Designing a minibinder for a phage tail assembly protein

This site on a phage tail assembly protein poses a mixed chemical problem. Its helices put nonpolar side chains right beside charged ones, while an extended loop offers backbone groups that need hydrogen-bond partners. A binder has to cover the greasy surface without stranding polar groups away from water.

Target sequence: MTDRIHYSLQYPYALGSGEMLNRVTLSRLKVSDIKAVRRLSENANDWDSLLIARMTGLIPEDIDSMDLVDYQQLQGHFRQFAGLDALAEGAASGAGAVGEMVPLAAE

Starting binder, 88 residues: MEELIKELERLVDESKEPIDDLIRDVIDRIRRYARRKGVAESARLAYKKTGDNANFAFIAGGMVLYFMILRDDEGEYVFMAMLPPYHN

Predicted complex (target, then binder):
């Protein structure tokens, strides 16, 4: 029952349609969503916003009008869905609670 | 970091090898990058494999690069990365 997350914006705003956006519903992404983003742009700088657009169901123009604080919260939710936060924590700490640590220095 | 992302994108997108071999190739490429940039002793890399998919976190220079290897239903790999926050 936690397949979707509801996020209330700190800074509601008007979409291009004229509707006020107060809350977004976040959907988990599939591999097909990743492929679609890759097809839309070969520029890695575009991938973040395109992923967020697919996760929220918003068009990219409406993502561009969102407050940065809210956008950054959505980026965090994506990383949570993908399990990336726990992996980075393990990498930084060296504890390896999630994932495998990889030595990079020559011995 | 942009050059590493492009190298990884090409490596993953063009691969026909099993996931375990591809992960090894990615790790080797990151090791070479870290040595070239003089960050091999300070950088950190972790990954987690799930089936034919793998998630990575690479920490270097105070930034975190998150990226993924995903295998689609046709057996093709696709690469995706989240850029560090400074690029948005």
């Amino acid at each position: 029952m936690t397949d979707r997350i509801h996020y209330s914006l700190q800074y509601p705003y008007a979409l291009g349609s004229g509707e006020m956006l107060n809350r977004v519903t976040l959907s988990r992404l599939k591999v097909s969503d990743i492929k679609a983003v890759r097809r839309l742009s070969e520029n890695a700088n575009d991938w973040d916003s395109l992923l967020i657009a697919r996760m929220t169901g918003l068009i990219p123009e409406d993502i561009d009008s969102m407050d940065l604080v809210d956008y950054q919260q959505l980026q965090g939710h994506f990383r949570q869905f993908a399990g990336l936060d726990a992996l980075a924590e393990g990498a930084a700490s060296g504890a390896g609670a999630v994932g495998e640590m990889v030595p990079l220095a020559a011995e | 970091m942009e050059e590493l992302i492009k190298e990884l994108e090409r490596l993953v997108d063009e691969s026909k090898e099993p996931i375990d071999d591809l992960i090894r190739d990615v790790i080797d490429r990151i090791r070479r990058y870290a040595r070239r940039k003089g960050v091999a002793e300070s950088a950190r890399l972790a990954y987690k494999k799930t089936g034919d998919n793998a998630n990575f976190a690479f920490i270097a220079g105070g930034m975190v690069l998150y990226f993924m290897i995903l295998r689609d239903d046709e057996g093709e790999y696709v690469f995706m990365a989240m850029l560090p926050p400074y690029h948005n």

The binder meets the target with two helices and four strands. Every structure here, and every gain, loss or tie, is a computational estimate rather than a measurement. Each design mutates the incumbent, meaning the best binder so far, and is compared with it. Target residues are labelled as such; all others belong to the binder.

Design 1. P84Q replaces a proline in strand 4 that has no consistent contact with the target. As far as predicted binding goes, the mutation is beneficial, and it enters the incumbent. Q84 hydrogen-bonds to target R79, although L70 loses its contact with target V31. The new polar contact plausibly explains the gain, and the strand may also be more regular without proline.

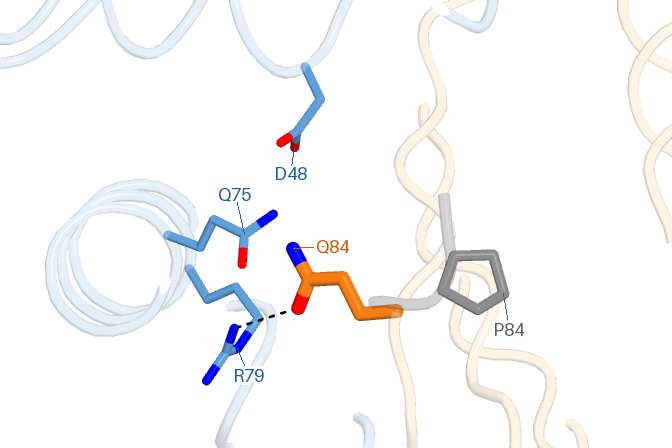
P84Q beside target D48, Q75 and R79, with the old side chain in gray, the new one in orange and target residues in blue. Here and below, any dashes link polar atoms that lie close in one sampled model; a bond that most other predictions lack is treated as absent in the text.

Design 2. N88Q lengthens the last residue, a loop asparagine with no lasting target contact. For this variant, we'd expect binding on par with the incumbent's, so it is not kept. Glutamine finds no partner either, which fits a conservative change outside the interface.

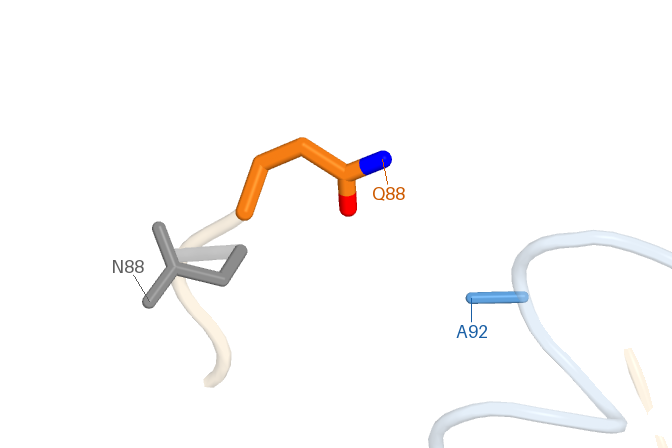
N88Q shown with target A92.

Design 3. M68Q+R71L+F79Y alters strands 3 and 4. M68 rests against target F78, R71 grazes target V31, and F79 lies against target W47 while its backbone hydrogen-bonds to target R38. If these mutations go ahead, the incumbent is predicted to remain the better binder by far. The variant cannot be placed reliably on the target. Adding polar groups at nonpolar contacts is a reasonable suspect, but no single mutation can be blamed.

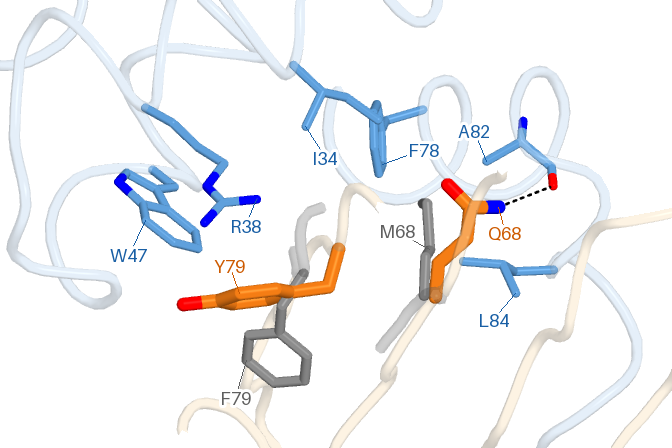
F79Y and M68Q among target I34, R38, W47, F78, A82 and L84.

Design 4. E14S+V64I+M80F changes two residues without regular target contacts, E14 in helix 1 and V64 in strand 3, along with M80 in strand 4, which touches target I34, V37, R38, W47 and L51. Introducing the set increases predicted affinity, and all three are carried forward. I64 now reaches target A88, F80 sits against target I34, W47 and L51, and S14 stays uninvolved; M82 loses contact with target L51. A rigid ring may suit that hydrophobic patch, and isoleucine's extra carbon may fill a gap, but their contributions cannot be separated.

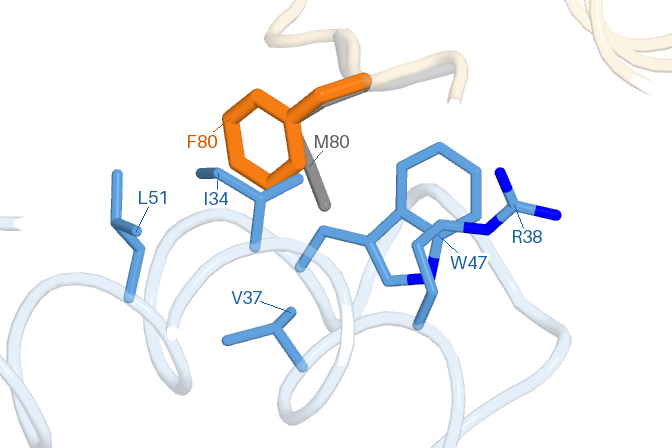
M80F among target I34, V37, R38, W47 and L51.

Design 5. Q84M replaces the strand 4 amide that hydrogen-bonds to target R79. Binding probably deteriorates, according to the prediction, so Q84 stays. Methionine still lies against target R79 but loses the hydrogen bond. With both proline and methionine trailing glutamine, the polar interaction seems to matter.

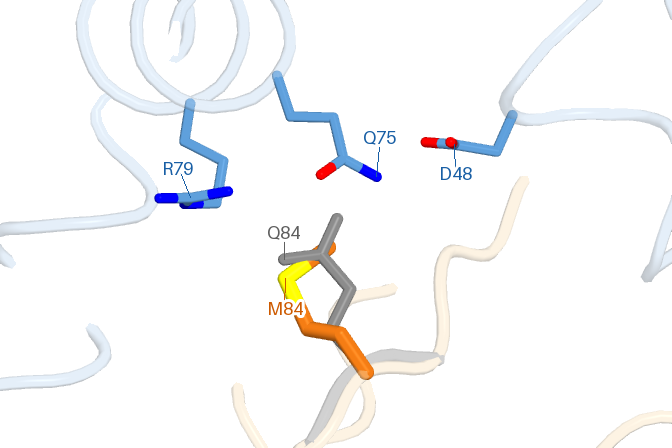
Q84M beside target D48, Q75 and R79.

Design 6. F56R puts a charge in strand 2, where the phenylalanine only brushes target L84 and L87. For modelled binding, it is severely detrimental and is dropped. No dependable bound arrangement emerges. Such marginal contacts don't explain so large a loss; the ring may instead support the binder's own fold.

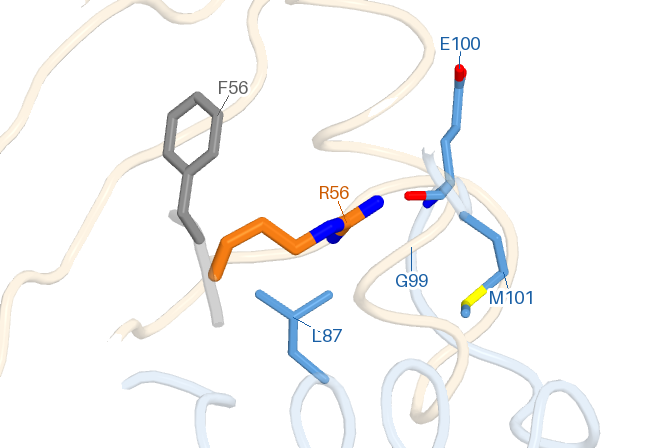
F56R laid onto the earlier design's pose, with target L87, G99, E100 and M101.

Design 7. L45Y enlarges a strand 1 leucine that pairs its backbone with target V102 and nestles against target V102 and L104. We'd expect weaker binding than the incumbent's, so L45 remains. Y45 instead touches and backbone-pairs with target G96. Y47 loses its backbone pairing and packing with target E100, and I27 loses target V102, while R44 gains contacts with target A92 and E2 with target N45. The larger ring apparently displaces the target loop from its position along the strand.

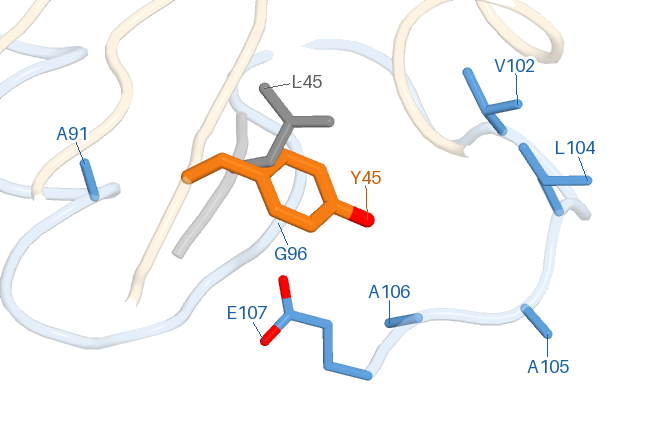
L45Y with target A91, G96, V102 and L104 through E107.

Design 8. R44K+I59A+L70I spans strands 1 to 3. R44 touches target A91, I59 covers target A91 and A92, and L70 meets target V31 and I34. If the set goes in, the incumbent is expected to bind better, so nothing is kept. K44 retains target A91 and adds target M101, I70 holds the same partners, and E2 hydrogen-bonds to target N45, but A59 no longer makes steady contact. That lost packing is the likeliest cause, though this design does not isolate it.

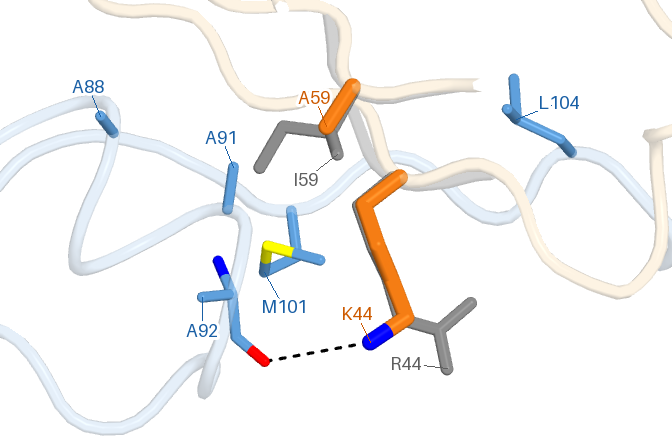
R44K and I59A with target A88, A91, A92, M101 and L104.

Design 9. V78E swaps a strand 4 valine, currently lying against target K35, for an acid. Introducing it lowers computed affinity, and valine stays. E78 keeps that contact and even forms a salt bridge with target R38. The ion pair may not repay the cost of partly dehydrating a carboxylate and giving up a good strand-forming residue.

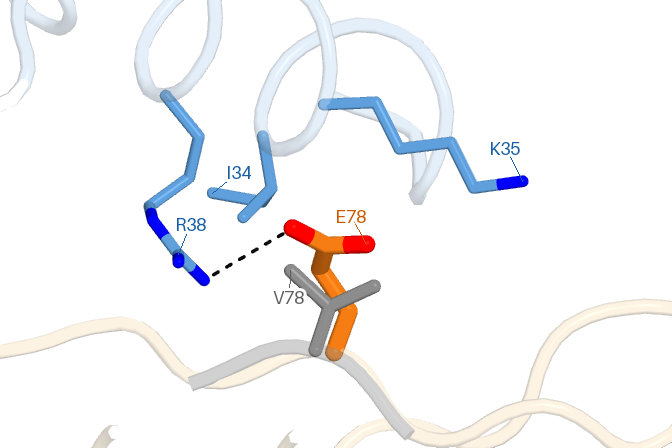
V78E beside target I34, K35 and R38.

Design 10. I59T changes only the strand 2 residue covering target A91 and A92. Predicted binding deteriorates, and the incumbent stands. Threonine just skims target A91, and new contacts from R44 to target M101 and Y86 to target A92 do not compensate. Threonine is beta-branched like isoleucine, so the loss points to missing nonpolar bulk, consistent with the alanine in design 8.

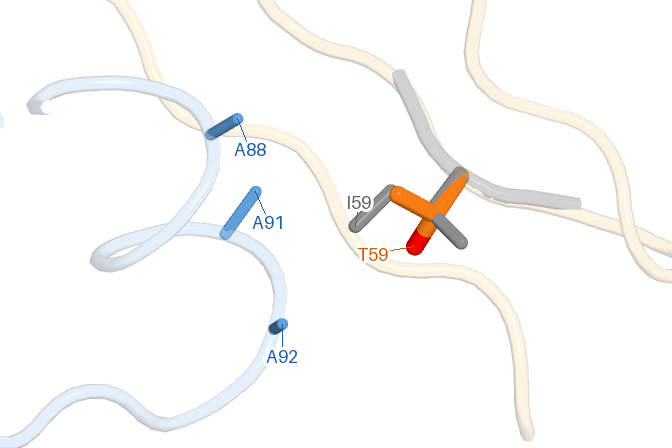
I59T opposite target A88, A91 and A92.

Design 11. K49R+A57L+Q84F changes K49 in strand 1, which has no stable target contact, A57 in strand 2, which fits against target L87 and A88, and Q84, the partner of target R79. As far as predicted binding goes, the combination is highly detrimental and is discarded. There is no trustworthy complex to inspect. Leucine may crowd the target helix, and phenylalanine cannot replace glutamine's hydrogen bond, but the blame cannot be assigned.

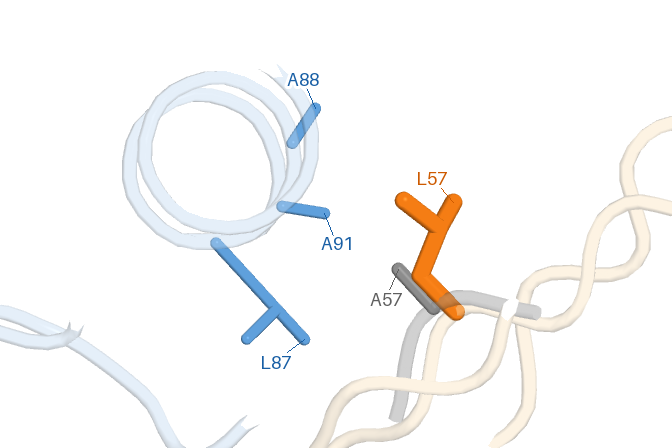
A57L opposite target L87, A88 and A91.

Design 12. I30T+A46P+A81L includes A46 in strand 1, tucked against target L87, A91 and M101. I30 in helix 2 lightly touches target L104, as A81 in strand 4 does target A44 and W47. We'd expect far weaker binding than the incumbent's, so none is retained. The variant's placement is uncertain. Proline lacks a backbone NH and could distort the strand that pairs with the target loop, although either other mutation could contribute.

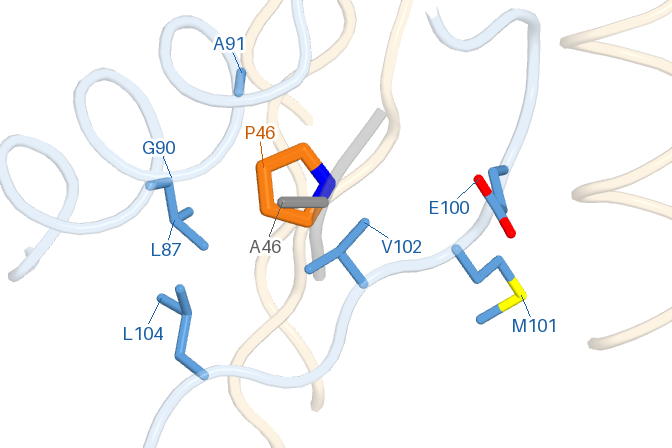
A46P with target L87, G90, A91, E100, M101, V102 and L104.

Design 13. F80R replaces the strand 4 ring that contacts target I34, W47 and L51. If it goes ahead, the incumbent is predicted to be much the better binder, so F80 stays. No convincing binding geometry is found. Methionine and phenylalanine both fit here, suggesting that the trouble is burying a charge among nonpolar groups.

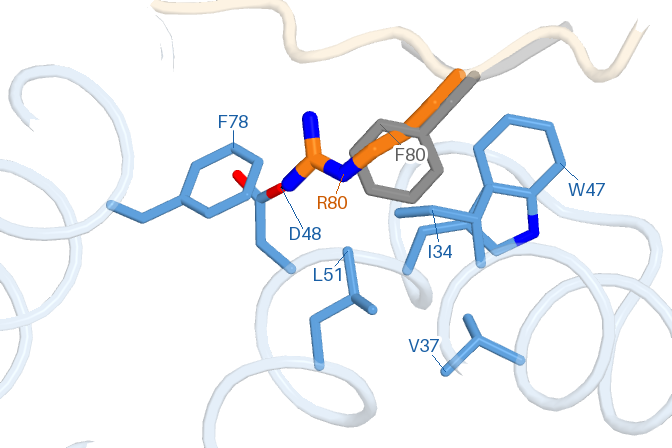
F80R among target I34, V37, W47, D48, L51 and F78.

Design 14. Y47H shrinks a strand 1 residue that touches target E100 and V102 and hydrogen-bonds to the former, partly through backbone pairing. Introducing it leaves predicted affinity about unchanged, and tyrosine is retained. Histidine preserves the interactions with target E100 but loses target V102, while E2 gains a hydrogen bond to target N45. Hydrogen bonding may matter more here than ring size.

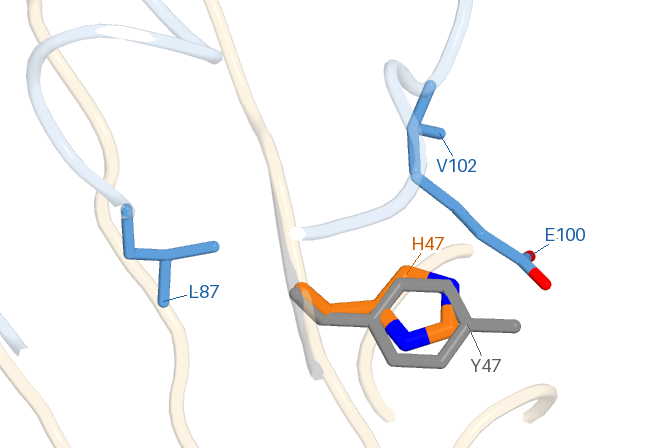
Y47H beside target L87, E100 and V102.

Design 15. F79E replaces the strand 4 residue whose ring meets target W47 and whose backbone bonds to target R38. Modelled binding deteriorates sharply, and the mutation is rejected. E79 keeps the backbone bond and adds packing and a salt bridge with target R38, but leaves target W47, while E9 loses its own contacts with target R38. The binder seems to sacrifice aromatic packing merely to exchange one salt bridge for another.

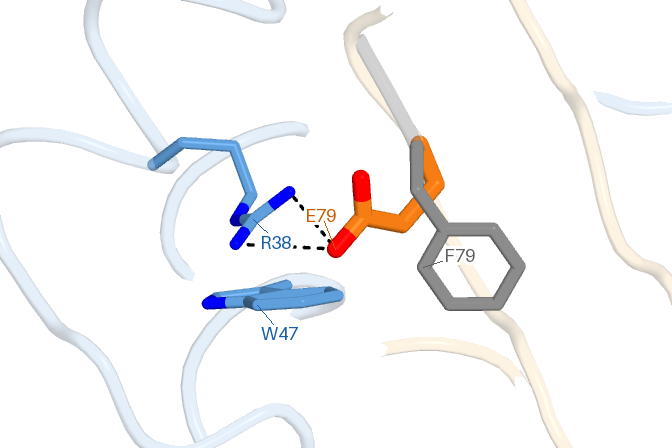
F79E beside target R38 and W47.

Design 16. E9K reverses a charge in helix 1, where glutamate touches target R38 and W47 and forms a salt bridge with the arginine. For predicted binding, the mutation is neutral and is not adopted. Lysine sits near the like charge of target R38, but pairs with target E42 and still touches target W47. Either the new pair compensates or the original one contributes little.

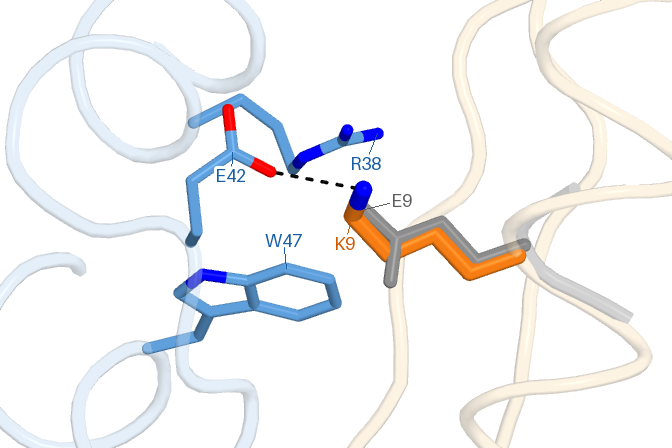
E9K with target R38, E42 and W47.

Design 17. E9I replaces that same glutamate, beside target R38 and W47, with a branched hydrocarbon. We'd expect stronger binding, and this variant becomes the incumbent. I9 rests against target W47 with no salt bridge, and E2 hydrogen-bonds to target N45, a contact also seen in designs that do not improve. Since either charge performs similarly at position 9, the likely advantage is a nonpolar neighbor for the tryptophan.

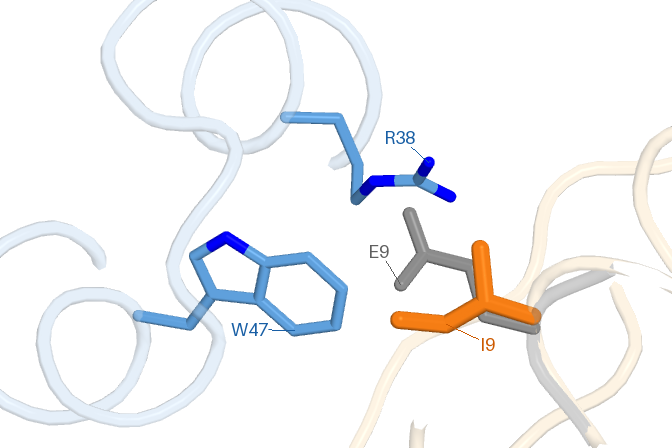
E9I beside target R38 and W47.

Design 18. D52G removes a loop side chain that makes no persistent target contact. If it goes ahead, the incumbent is expected to remain the better binder, so D52 stays. Glycine makes no steady contact either, though K48 now touches target G99. The contacts don't explain the loss; extra loop flexibility is one possibility.

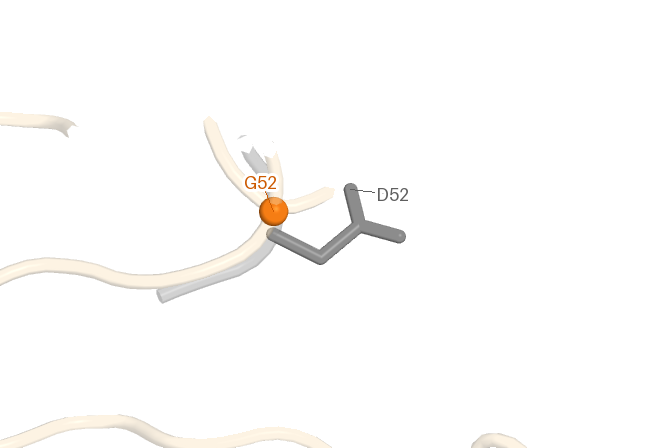
D52G, with no target residue close enough to draw.

Design 19. D25K reverses a helix 2 charge that has no regular target partner. Introducing it leaves computed affinity essentially unchanged, and it is not kept. Lysine also stays clear of the target, which probably explains the tolerance.

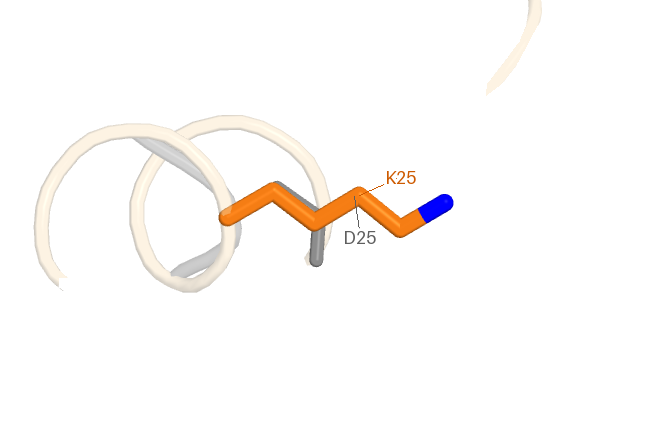
D25K, with no target residue near enough to show.

The best overall is design 17, which carries E9I+E14S+V64I+M80F+P84Q. Its interface is modelled with confidence, and it is predicted to bind far better than the starting binder.

Final sequence: MEELIKELIRLVDSSKEPIDDLIRDVIDRIRRYARRKGVAESARLAYKKTGDNANFAFIAGGMILYFMILRDDEGEYVFFAMLQPYHN

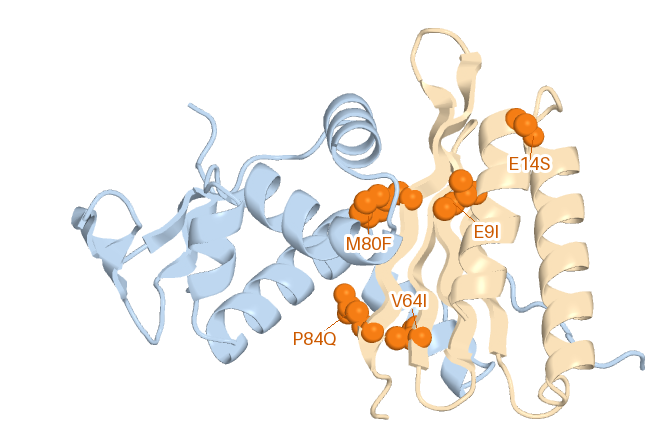
The whole final complex, with the target in pale blue, the binder in pale orange and side chains that differ from the start as orange spheres.

For this target, the predictions favor nonpolar coverage around target W47: isoleucine at binder position 9, phenylalanine at 79, and a large hydrophobe at 80 that also reaches target I34 and L51. Along target L87 to A92, they favor isoleucine's bulk at 59. The best design also has I64 and small alanines at 46 and 57, though those positions change only in combinations. At 84, the preference is for a glutamine that hydrogen-bonds to target R79. Strand 1 does best paired with target E100 and V102, with leucine at 45 and tyrosine or histidine at 47.

The predictions argue against arginine at 56 or 80, glutamate at 78 or 79, tyrosine at 45 and glycine at 52, and more tentatively against proline within strand 1. Around target R38 in particular, they favor keeping hydrophobic packing over trading it for a salt bridge.